This is a set of computed mutants of a small two-helix binder, made against the MobA-like NTP transferase domain-containing protein from Amedibacterium intestinale.

Target sequence: MVILAAGNSSRFPEHKLLYKINTTCMLEIALQKGKQLPVSKRYVVAQHEQVEKLALSYGYEIIHNKHPEKGISHSIVLAVNSCKEDDGILFMVADQPLLKETTLQNILEKADEKHIVCVGNHDNFQNPMLFPKRYYEELLQLQGDKGAKKIAYVHKENVICVPCEKDEVFDFDTKKELQQFMMEGLNKDKC
Starting binder sequence: SPTEEFLRRARNFLRALEQMRDNGVRNAREQGFSREETREVYEYYQEMIDMLEEFIRMLEAELQ

Here is the predicted structure of the unmutated complex.
């Protein structure tokens, strides 16, 4: 199981202090959830020392991404190379603080040698995503800003989507996302 | 009901914000931030918590 935490964010462009704290706050929630999962190995792909120190404190292994400029695909390639002897790899992102542990457990329950397992639907596959070992070669071929989702779309007929609530995949940009959430609640009652 | 469903979602969001506030304050202290810097972290999340708590009270009033 691998948490992808090596990205840059523009959420707090003028508040470097809040950016650092917000990143570690969300990551810590993801680390706690991953620690509860019945998986053999737990990794974080990280660029920054603060992320590495926090992940180590939870007993995770660190995959250093020294080249974030190579795009999202590089973190995926590093993760696959670290897990090449395993039967599969579960990708998580650090910015889904509402993701349920039961959703992650449901993904793991569907694990087999054939199917990619994720959340979302066939029009919009979402992380977390579990890839069996048979897809490792295709994941290793990813380049640029292409994520693991691309492989799921290529193999739609072999993707299983488990149920999840839409809030679980909500990527957290704190105040803006809170405002959008409250606006949805107000508008739903008016329509 | 749509209001009851939104209320459940709002409470989950509130719980996440409270968790982030507590994690943020702890991480700031562990990293050696000043008392003022640590207070800024607390207030950032607490402002959102207060807004969401007021929204929750509004939804609860609609159910009565």
């Amino acid at each position: 199981m691998v948490i992808l935490a090596a990205g840059n964010s523009s959420r707090f462009p003028e508040h470097k202090l809040l950016y650092k704290i917000n990143t570690t706050c969300m990551l810590e929630i993801a680390l706690q959830k991953g620690k509860q999962l019945p998986v053999s190995k737990r990794y974080v792909v990280a660029q920054h020392e603060q992320v590495e120190k926090l992940a180590l404190s939870y007993g995770y292994e660190i995959i250093h991404n020294k080249h974030p400029e190579k795009g999202i695909s590089h973190s995926i390639v590093l993760a696959v190379n670290s897990c090449k002897e395993d039967d599969g790899i579960l990708f998580m992102v650090a910015d889904q603080p509402l993701l349920k542990e039961t959703t992650l457990q449901n993904i793991l329950e569907k694990a087999d040698e054939k199917h990619i397992v994720c959340v979302g639907n066939h029009d919009n596959f979402q992380n977390p995503m579990l890839f069996p070992k048979r897809y490792y070669e295709e994941l290793l071929q990813l380049q640029g800003d292409k994520g693991a989702k691309k492989i799921a779309y290529v193999h739609k007929e072999n993707v299983i989507c488990v149920p999840c609530e839409k809030d679980e995949v909500f990527d957290f940009d704190t105040k803006k996302e809170l405002q959008q959430f409250m606006m949805e609640g107000l508008n739903k009652d008016k329509c | 009901s749509p209001t009851e469903e939104f209320l459940r979602r709002a409470r989950n969001f509130l719980r996440a914000l409270e968790q982030m506030r507590d994690n943020g304050v702890r991480n700031a202290r562990e990293q050696g931030f000043s008392r003022e810097e640590t207070r800024e972290v607390y207030e950032y999340y607490q402002e959102m918590i207060d807004m969401l708590e007021e929204f929750i009270r509004m939804l609860e009033a609609e159910l009565q």

Nobody has measured binding here: every structure, contact and ranking below is the output of a structure prediction model.

What happens when the starting design takes four substitutions at once: Asn27 to Ser, Tyr45 to Arg, Phe55 to Gly and Glu62 to Gln? In the first helix, Asn27 hydrogen-bonds to the target's Glu28. In the second, Tyr45 hydrogen-bonds to target Asn22 and rests on Cys25, Phe55 covers target Met182, Gly185 and Leu186, and Glu62 sits near Asp189, a like charge.

The mutant ranks lower, so the starting design remains the working design. Ser27 bonds to target Thr24 instead, and Arg45 keeps Asn22 while adding a hydrogen bond to the backbone of Asp173. Gly55 and Gln62 make only faint contact. Losing the large nonpolar surface of Phe55 may contribute, but the four effects cannot be separated.

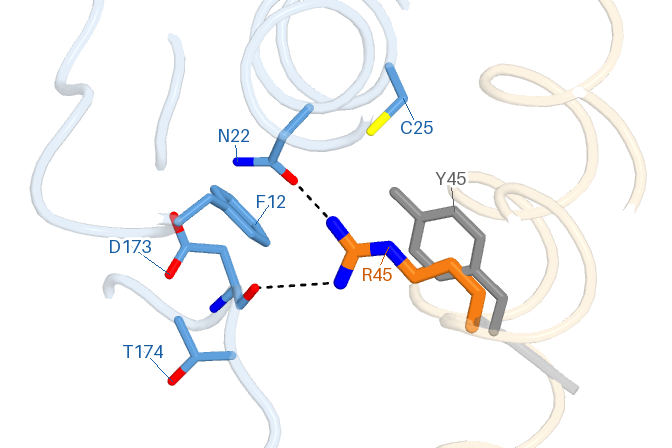
Close-up of Tyr45 to Arg, with the old side chain in gray, the new one in orange and target residues, including Asn22, Cys25 and Asp173, in blue. These views use one predicted model apiece and draw its polar contacts as dashes; only those that persist from model to model count as bonds in the text.

How does the working design respond to Phe13 to Leu, Asn23 to Pro, Ala28 to Leu and Glu62 to Lys? Phe13, midway along the first helix, nestles among target Phe172, Glu177, Leu178 and Phe181. Asn23 lies against target Cys25 and Glu28, Ala28 only brushes Ile21, and Glu62 is still near Asp189.

The combination is predicted to be strongly deleterious and is not kept. The model no longer places the binder with confidence, so the new contacts cannot be read. Proline tends to disrupt a helix, which makes Pro23 one plausible culprit among four.

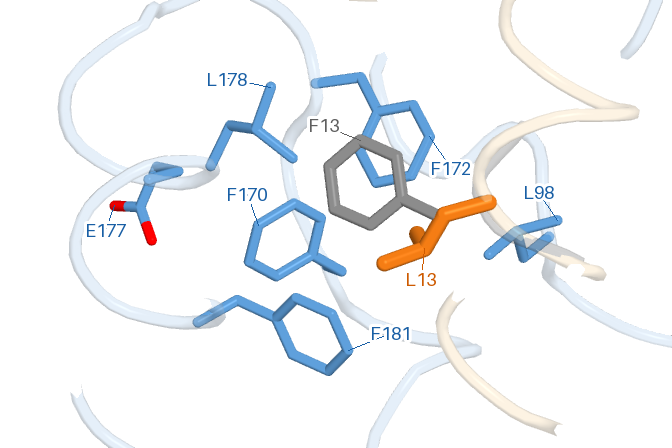
Close-up of Phe13 to Leu, with target Phe172, Glu177, Leu178 and Phe181 among the residues drawn.

Suppose only Phe13 changes, to Tyr. The old ring touches target Phe172, Glu177, Leu178 and Phe181; what does the new one do?

This substitution is predicted to be beneficial, and Tyr13 enters the working design. It still lies against Phe172, Leu178 and Phe181, and it gains a hydrogen bond to the backbone of Leu178. The likely advantage is a polar group added to an aromatic ring that stays in its nonpolar surroundings.

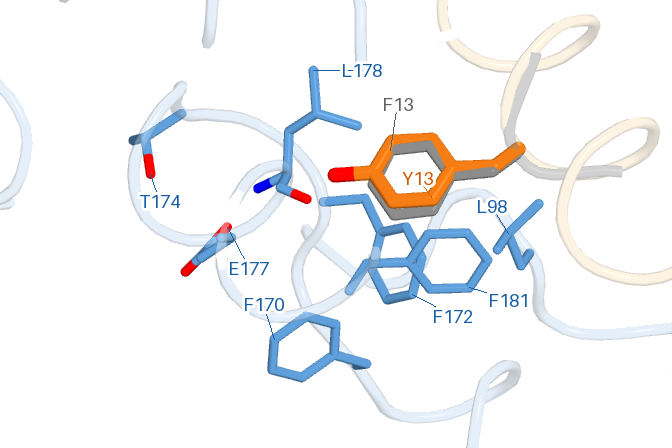
Close-up of Phe13 to Tyr, with target Phe172, Leu178 and Phe181 among the residues drawn.

Next come Pro2 to Glu and Met51 to Phe. Pro2, near the start of the first helix, rests on target Lys188; Met51, in the second helix, touches target Leu178. Does the pair help?

The mutant ranks far lower and is dropped. Glu2 makes only slight contact with Lys188 despite its opposite charge, and Phe51 just grazes target Met182. The bulkier ring may fit poorly at position 51, but the pair is not separated, and these contacts hardly explain so large a drop.

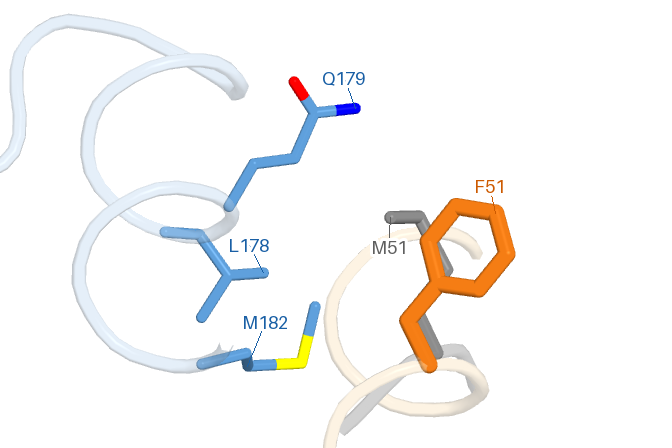
Close-up of Met51 to Phe, with target Leu178, Gln179 and Met182 drawn.

Can Arg9 become Lys? In the first helix, Arg9 forms salt bridges with target Asp167 and Glu184 and lies along Phe181, with the like charge of Lys166 nearby.

The substitution is predicted to be severely damaging, and Arg9 stays. The complex is no longer modelled with confidence, so there are no contacts to compare. Since both residues are positively charged, charge alone cannot be the answer; perhaps the larger, flatter head group of arginine is better suited to serving two acids.

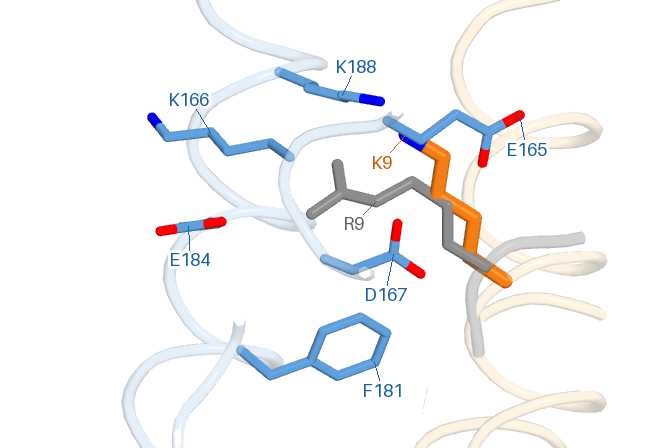
Close-up of Arg9 to Lys, with target Asp167, Phe181 and Glu184 among the residues drawn.

Asn12, also in the first helix, makes only marginal contact with target Leu98. What does Asn12 to Arg bring?

It is predicted to be neutral, and the working design keeps Asn12. Arg12 does hydrogen-bond to the backbone of Leu98 and lies against target Lys100. Perhaps the like charge of Lys100 offsets what the longer side chain gains.

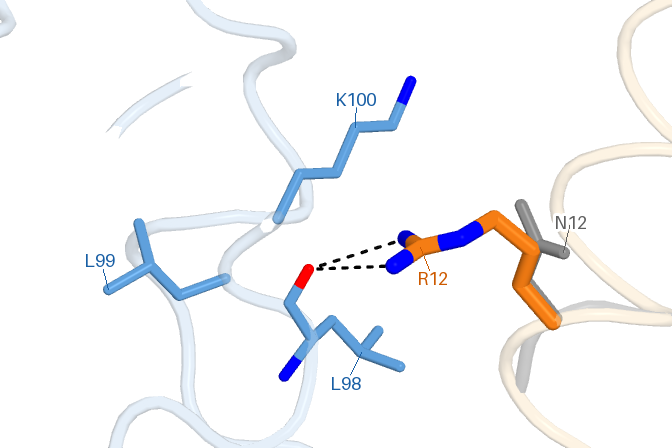
Close-up of Asn12 to Arg, with target Leu98, Leu99 and Lys100 drawn.

What of Thr3 to Val, Met20 to Leu, Gln31 to Ala and Val41 to Pro together? In the first helix, Thr3 rests on target Lys188, Met20 on Cys25 and Met26, and Gln31 on Gln50. In the second, Val41 covers target Ile21.

The set is predicted to diminish binding and is discarded. Leu20 keeps its two neighbors and Pro41 touches both Leu18 and Ile21, while Val3 and Ala31 contribute little. Binder Asn23 also loses its contacts with target Cys25. A proline inside the second helix is a reasonable suspect, though no single substitution can be blamed.

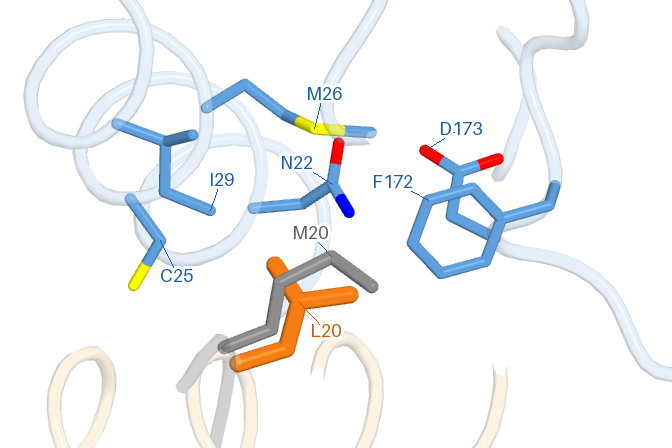
Close-up of Met20 to Leu, with target Cys25, Met26 and Phe172 among the residues drawn.

Now take Glu5 to Asn, Phe6 to Trp, Asn12 to Arg and Asn27 to His, all in the first helix. Glu5 has no steady target contact. Phe6 lies against target Phe181, Glu184, Gly185 and Lys188. Asn12 grazes Leu98, and Asn27 has only loose contacts around Thr24, Glu28 and Leu54. Where does this mutant rank?

It ranks higher, and all four substitutions are carried forward. Trp6 keeps Phe181, Glu184 and Gly185; Arg12 again reaches the backbone of Leu98 and Lys100. His27 hydrogen-bonds to target Thr24 and Glu28 and rests on Cys25 and Leu54 as well. The larger, polar ring of His27 may account for part of the gain, but the set does not isolate it.

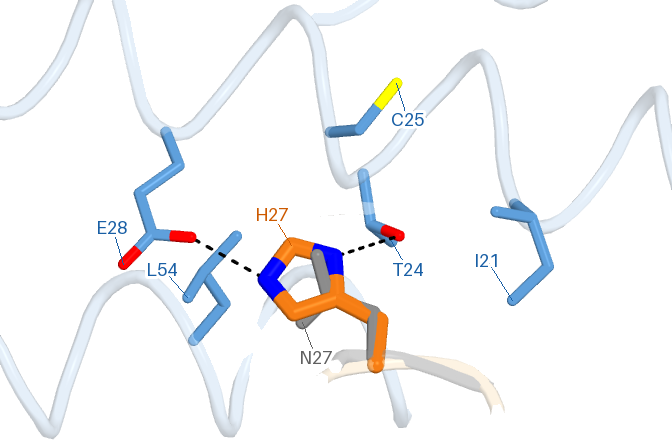
Close-up of Asn27 to His, with target Thr24, Cys25, Glu28 and Leu54 among the residues drawn.

Would Pro2 to Ala, Tyr13 to Trp, Asn23 to Leu and Asp50 to Glu add anything? Pro2 and Asp50 now have no steady target contact. Tyr13 sits among Phe172, Leu178 and Phe181, bonded to the backbone of Leu178; Asn23 bonds to the backbone of Cys25 and touches Glu28.

The combination is predicted to be neutral and is not adopted. Trp13 spreads across more of the target, including Leu98 and Phe170, but gives up the hydrogen bond. Leu23 likewise trades its hydrogen bond for contact with Ile29. Added nonpolar surface and lost polar contacts may roughly cancel.

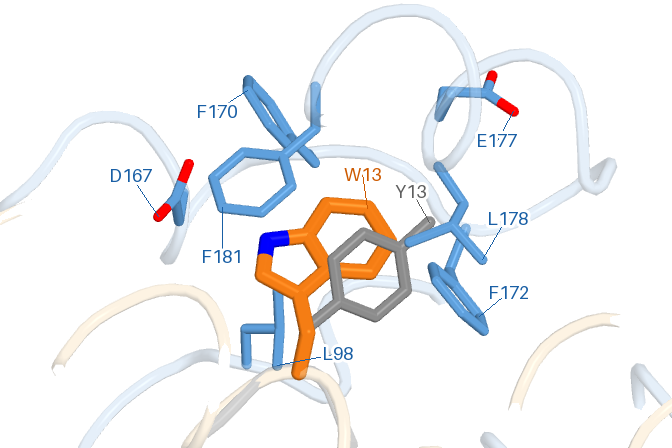
Close-up of Tyr13 to Trp, with target Leu98, Phe170, Phe172, Leu178 and Phe181 among the residues drawn.

What follows from Leu52 to Ile with Glu62 to Arg, both in the second helix? Leu52 touches target Leu178 and Met182, while Glu62 has no steady partner.

The pair is predicted to be deleterious, so neither is kept. Yet Ile52 holds its old neighbors and adds Phe181, and Arg62 hydrogen-bonds to the backbone of Gly185 and Leu186. The contacts do not explain the loss.

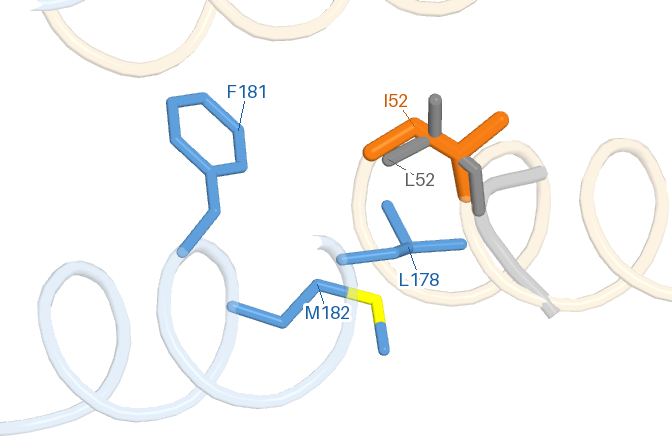
Close-up of Leu52 to Ile, with target Leu178, Phe181 and Met182 drawn.

Asn23 to Leu returns, this time with Val41 to Ile. Asn23 bonds to the backbone of target Cys25 and lies near Glu28; Val41 rests on target Ile21. Is this pair any different?

It is predicted to be advantageous, and both substitutions join the working design. Leu23 lies against Cys25, Glu28 and Ile29, and Ile41 stays on Ile21. More nonpolar surface facing nonpolar target residues is a likely reason, though the two shares are unknown.

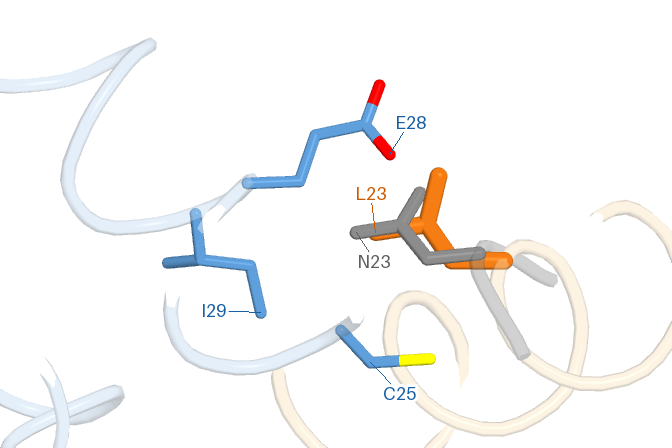
Close-up of Asn23 to Leu, with target Cys25, Glu28 and Ile29 drawn.

What does Arg11 to Gln do, given that Arg11 in the first helix has no steady contact with the target?

It is predicted to be tolerated, with no real change in rank, and Arg11 stays. Gln11 has no steady contact either, which fits a position that plays little part in the interface.

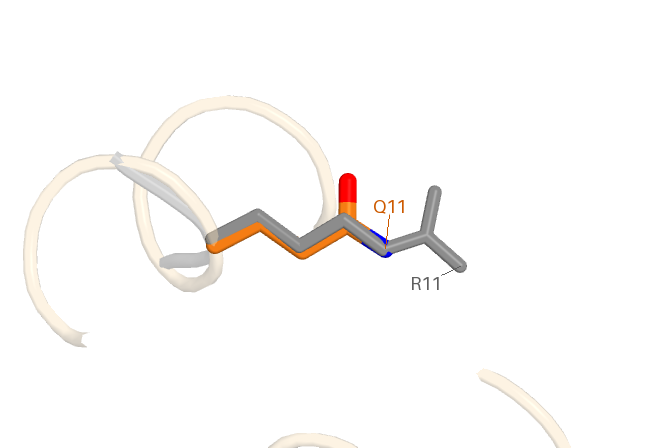
Close-up of Arg11 to Gln, where no target residue is near enough to be drawn.

Consider Arg12 to Lys with Ala16 to Gly. Arg12 hydrogen-bonds to the backbone of target Leu98 and lies against Leu98 and Lys100; Ala16, one turn further on, touches Phe172. Can both be trimmed?

The mutant ranks lower, and the working design stands. Lys12 keeps the hydrogen bond and Lys100 but no longer lies against Leu98, and Gly16 makes only slight contact. Less side-chain surface at both positions probably matters, in unknown proportions.

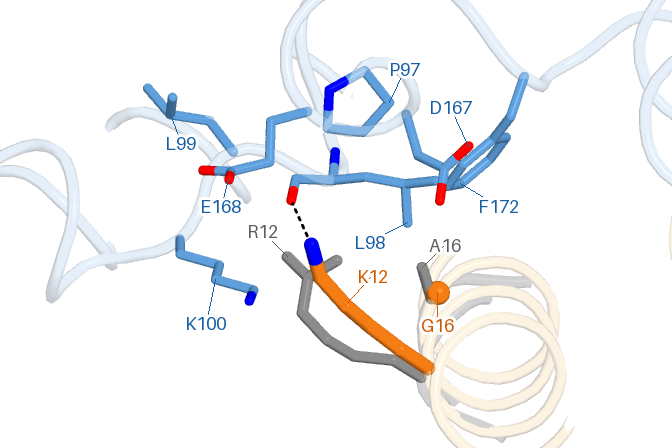
Close-up of Arg12 to Lys and Ala16 to Gly, with target Leu98, Lys100 and Phe172 among the residues drawn.

How does Met20 to Ile fare on its own? In the first helix, Met20 sits among target Asn22, Cys25, Met26, Ile29 and Phe172.

It is predicted to be damaging, and Met20 is retained. Ile20 loses Asn22 and gains Pro97 while keeping the rest. With the contacts so similar, they offer no clear explanation; the shorter, branched side chain may simply fill the space less well.

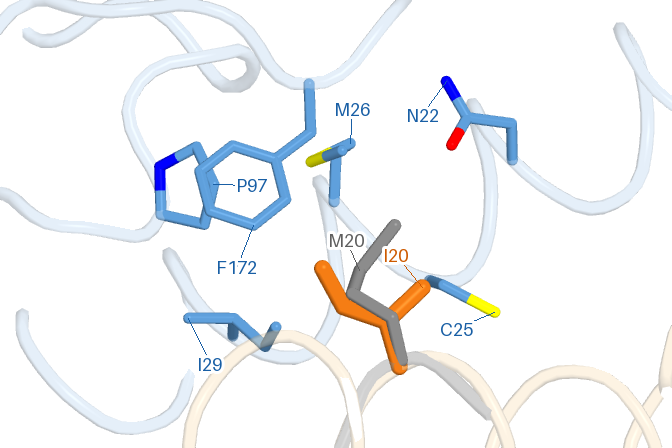
Close-up of Met20 to Ile, with target Asn22, Cys25, Met26, Pro97 and Phe172 among the residues drawn.

And if Ala16, which touches target Phe172, grows to Val?

The effect is predicted to be neutral, and Ala16 remains. Val16 touches target Pro97 and Leu98 rather than Phe172, so one nonpolar contact may be standing in for another.

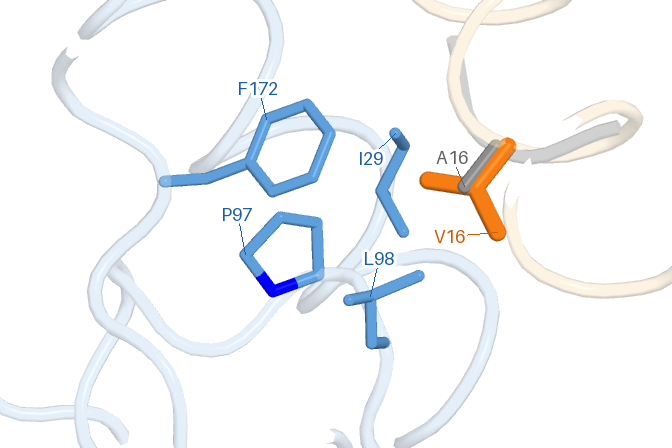
Close-up of Ala16 to Val, with target Ile29, Pro97, Leu98 and Phe172 drawn.

What becomes of a mutant with Leu23 to Asp, Gln31 to Val, Ile41 to Leu and Glu47 to Pro? Leu23 touches target Cys25, Glu28 and Ile29; Gln31 hydrogen-bonds to Lys20; Ile41 rests on Ile21; and Glu47, in the second helix, forms a salt bridge with Lys175.

It ranks far lower and is rejected. Asp23 now faces the like charge of Glu28, Val31 barely meets Ile21, Leu41 touches Leu18 and Ile21, and Pro47 has no steady contact. Repulsion at Glu28 and the lost salt bridge are both plausible causes, but they arrive together.

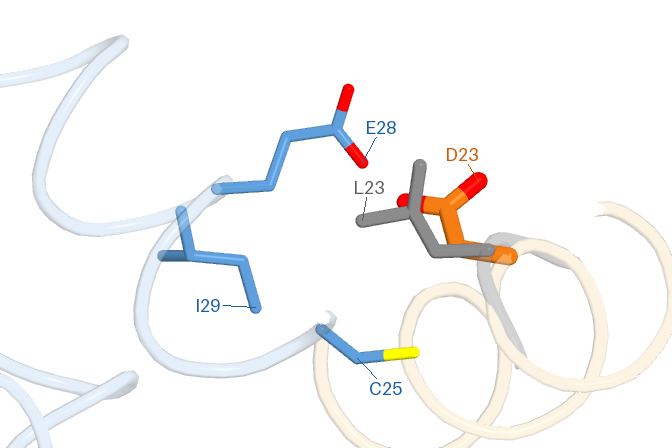
Close-up of Leu23 to Asp, with target Cys25, Glu28 and Ile29 drawn.

Glu62, near the end of the second helix, now forms a salt bridge with target Lys188. What if Glu62 to Arg is made alone?

Binding is predicted to be unchanged, and Glu62 stays. Arg62 pairs with target Asp189 instead, so one salt bridge probably replaces another. This also hints that Ile52 was the costlier half of the earlier pair, although the working design has changed since.

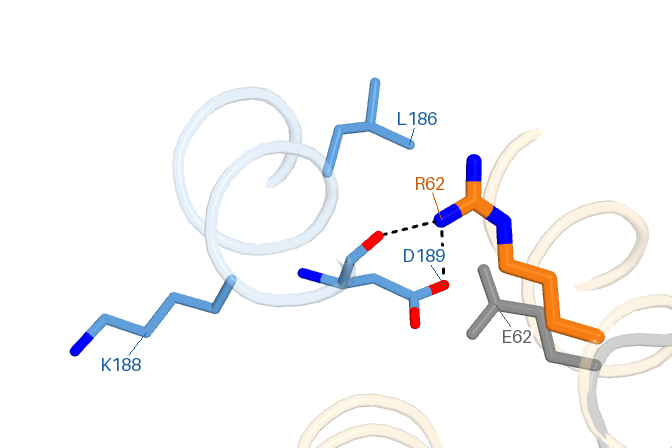
Close-up of Glu62 to Arg, with target Leu186, Lys188 and Asp189 drawn.

Finally, what does His27 to Asn reveal? His27 touches target Thr24 and Leu54 and hydrogen-bonds to Glu28.

The reversal is predicted to diminish binding, so His27 stays. Asn27 keeps Thr24 and the bond to Glu28 but loses Leu54, probably because it is smaller.

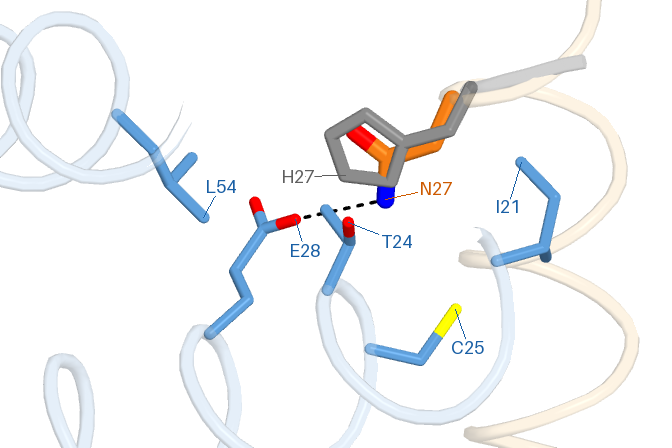
Close-up of His27 to Asn, with target Thr24, Glu28 and Leu54 among the residues drawn.

The best design overall is therefore the working design as it stands after Asn23 to Leu and Val41 to Ile. It also carries Glu5 to Asn, Phe6 to Trp, Asn12 to Arg, Phe13 to Tyr and Asn27 to His, and it ranks far higher than the start.

Final binder sequence: SPTENWLRRARRYLRALEQMRDLGVRHAREQGFSREETREIYEYYQEMIDMLEEFIRMLEAELQ

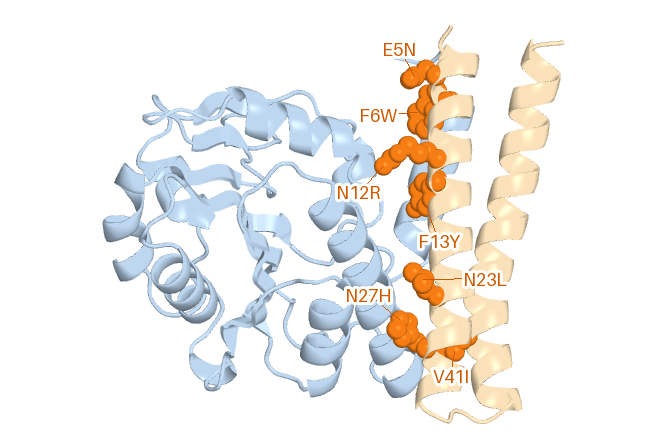
The whole final complex, with the target in pale blue, the binder in pale orange and the side chains that differ from the start as orange spheres.

What, then, does this target want from a binder? The predictions favor a first helix that presents an aromatic ring with a polar group at position 13, where Tyr meets target Phe172, Leu178 and Phe181 and bonds to the backbone of Leu178. Trp there appears only in a neutral mixture, and Leu only in a failing one. Position 9 calls for Arg beside target Asp167; even Lys is predicted to be costly. Position 20 favors Met over Ile, and position 27 favors His over Asn.

Nonpolar side chains look suitable at 23, near target Cys25 and Ile29, and at 41, against Ile21, though their gain came as a pair. Leu52 and Phe55 cover the target's Leu178, Met182 and Leu186 region, and changes there appear only in losing combinations. Glu47 suits target Lys175, with the same caution.

Other positions are more forgiving: Gln is tolerated at 11, Val at 16, and either charge at 62 when changed alone. The things to avoid are an acid facing target Glu28 and prolines within the helices, both seen only in losing mixtures, and the loss of well-placed nonpolar surface.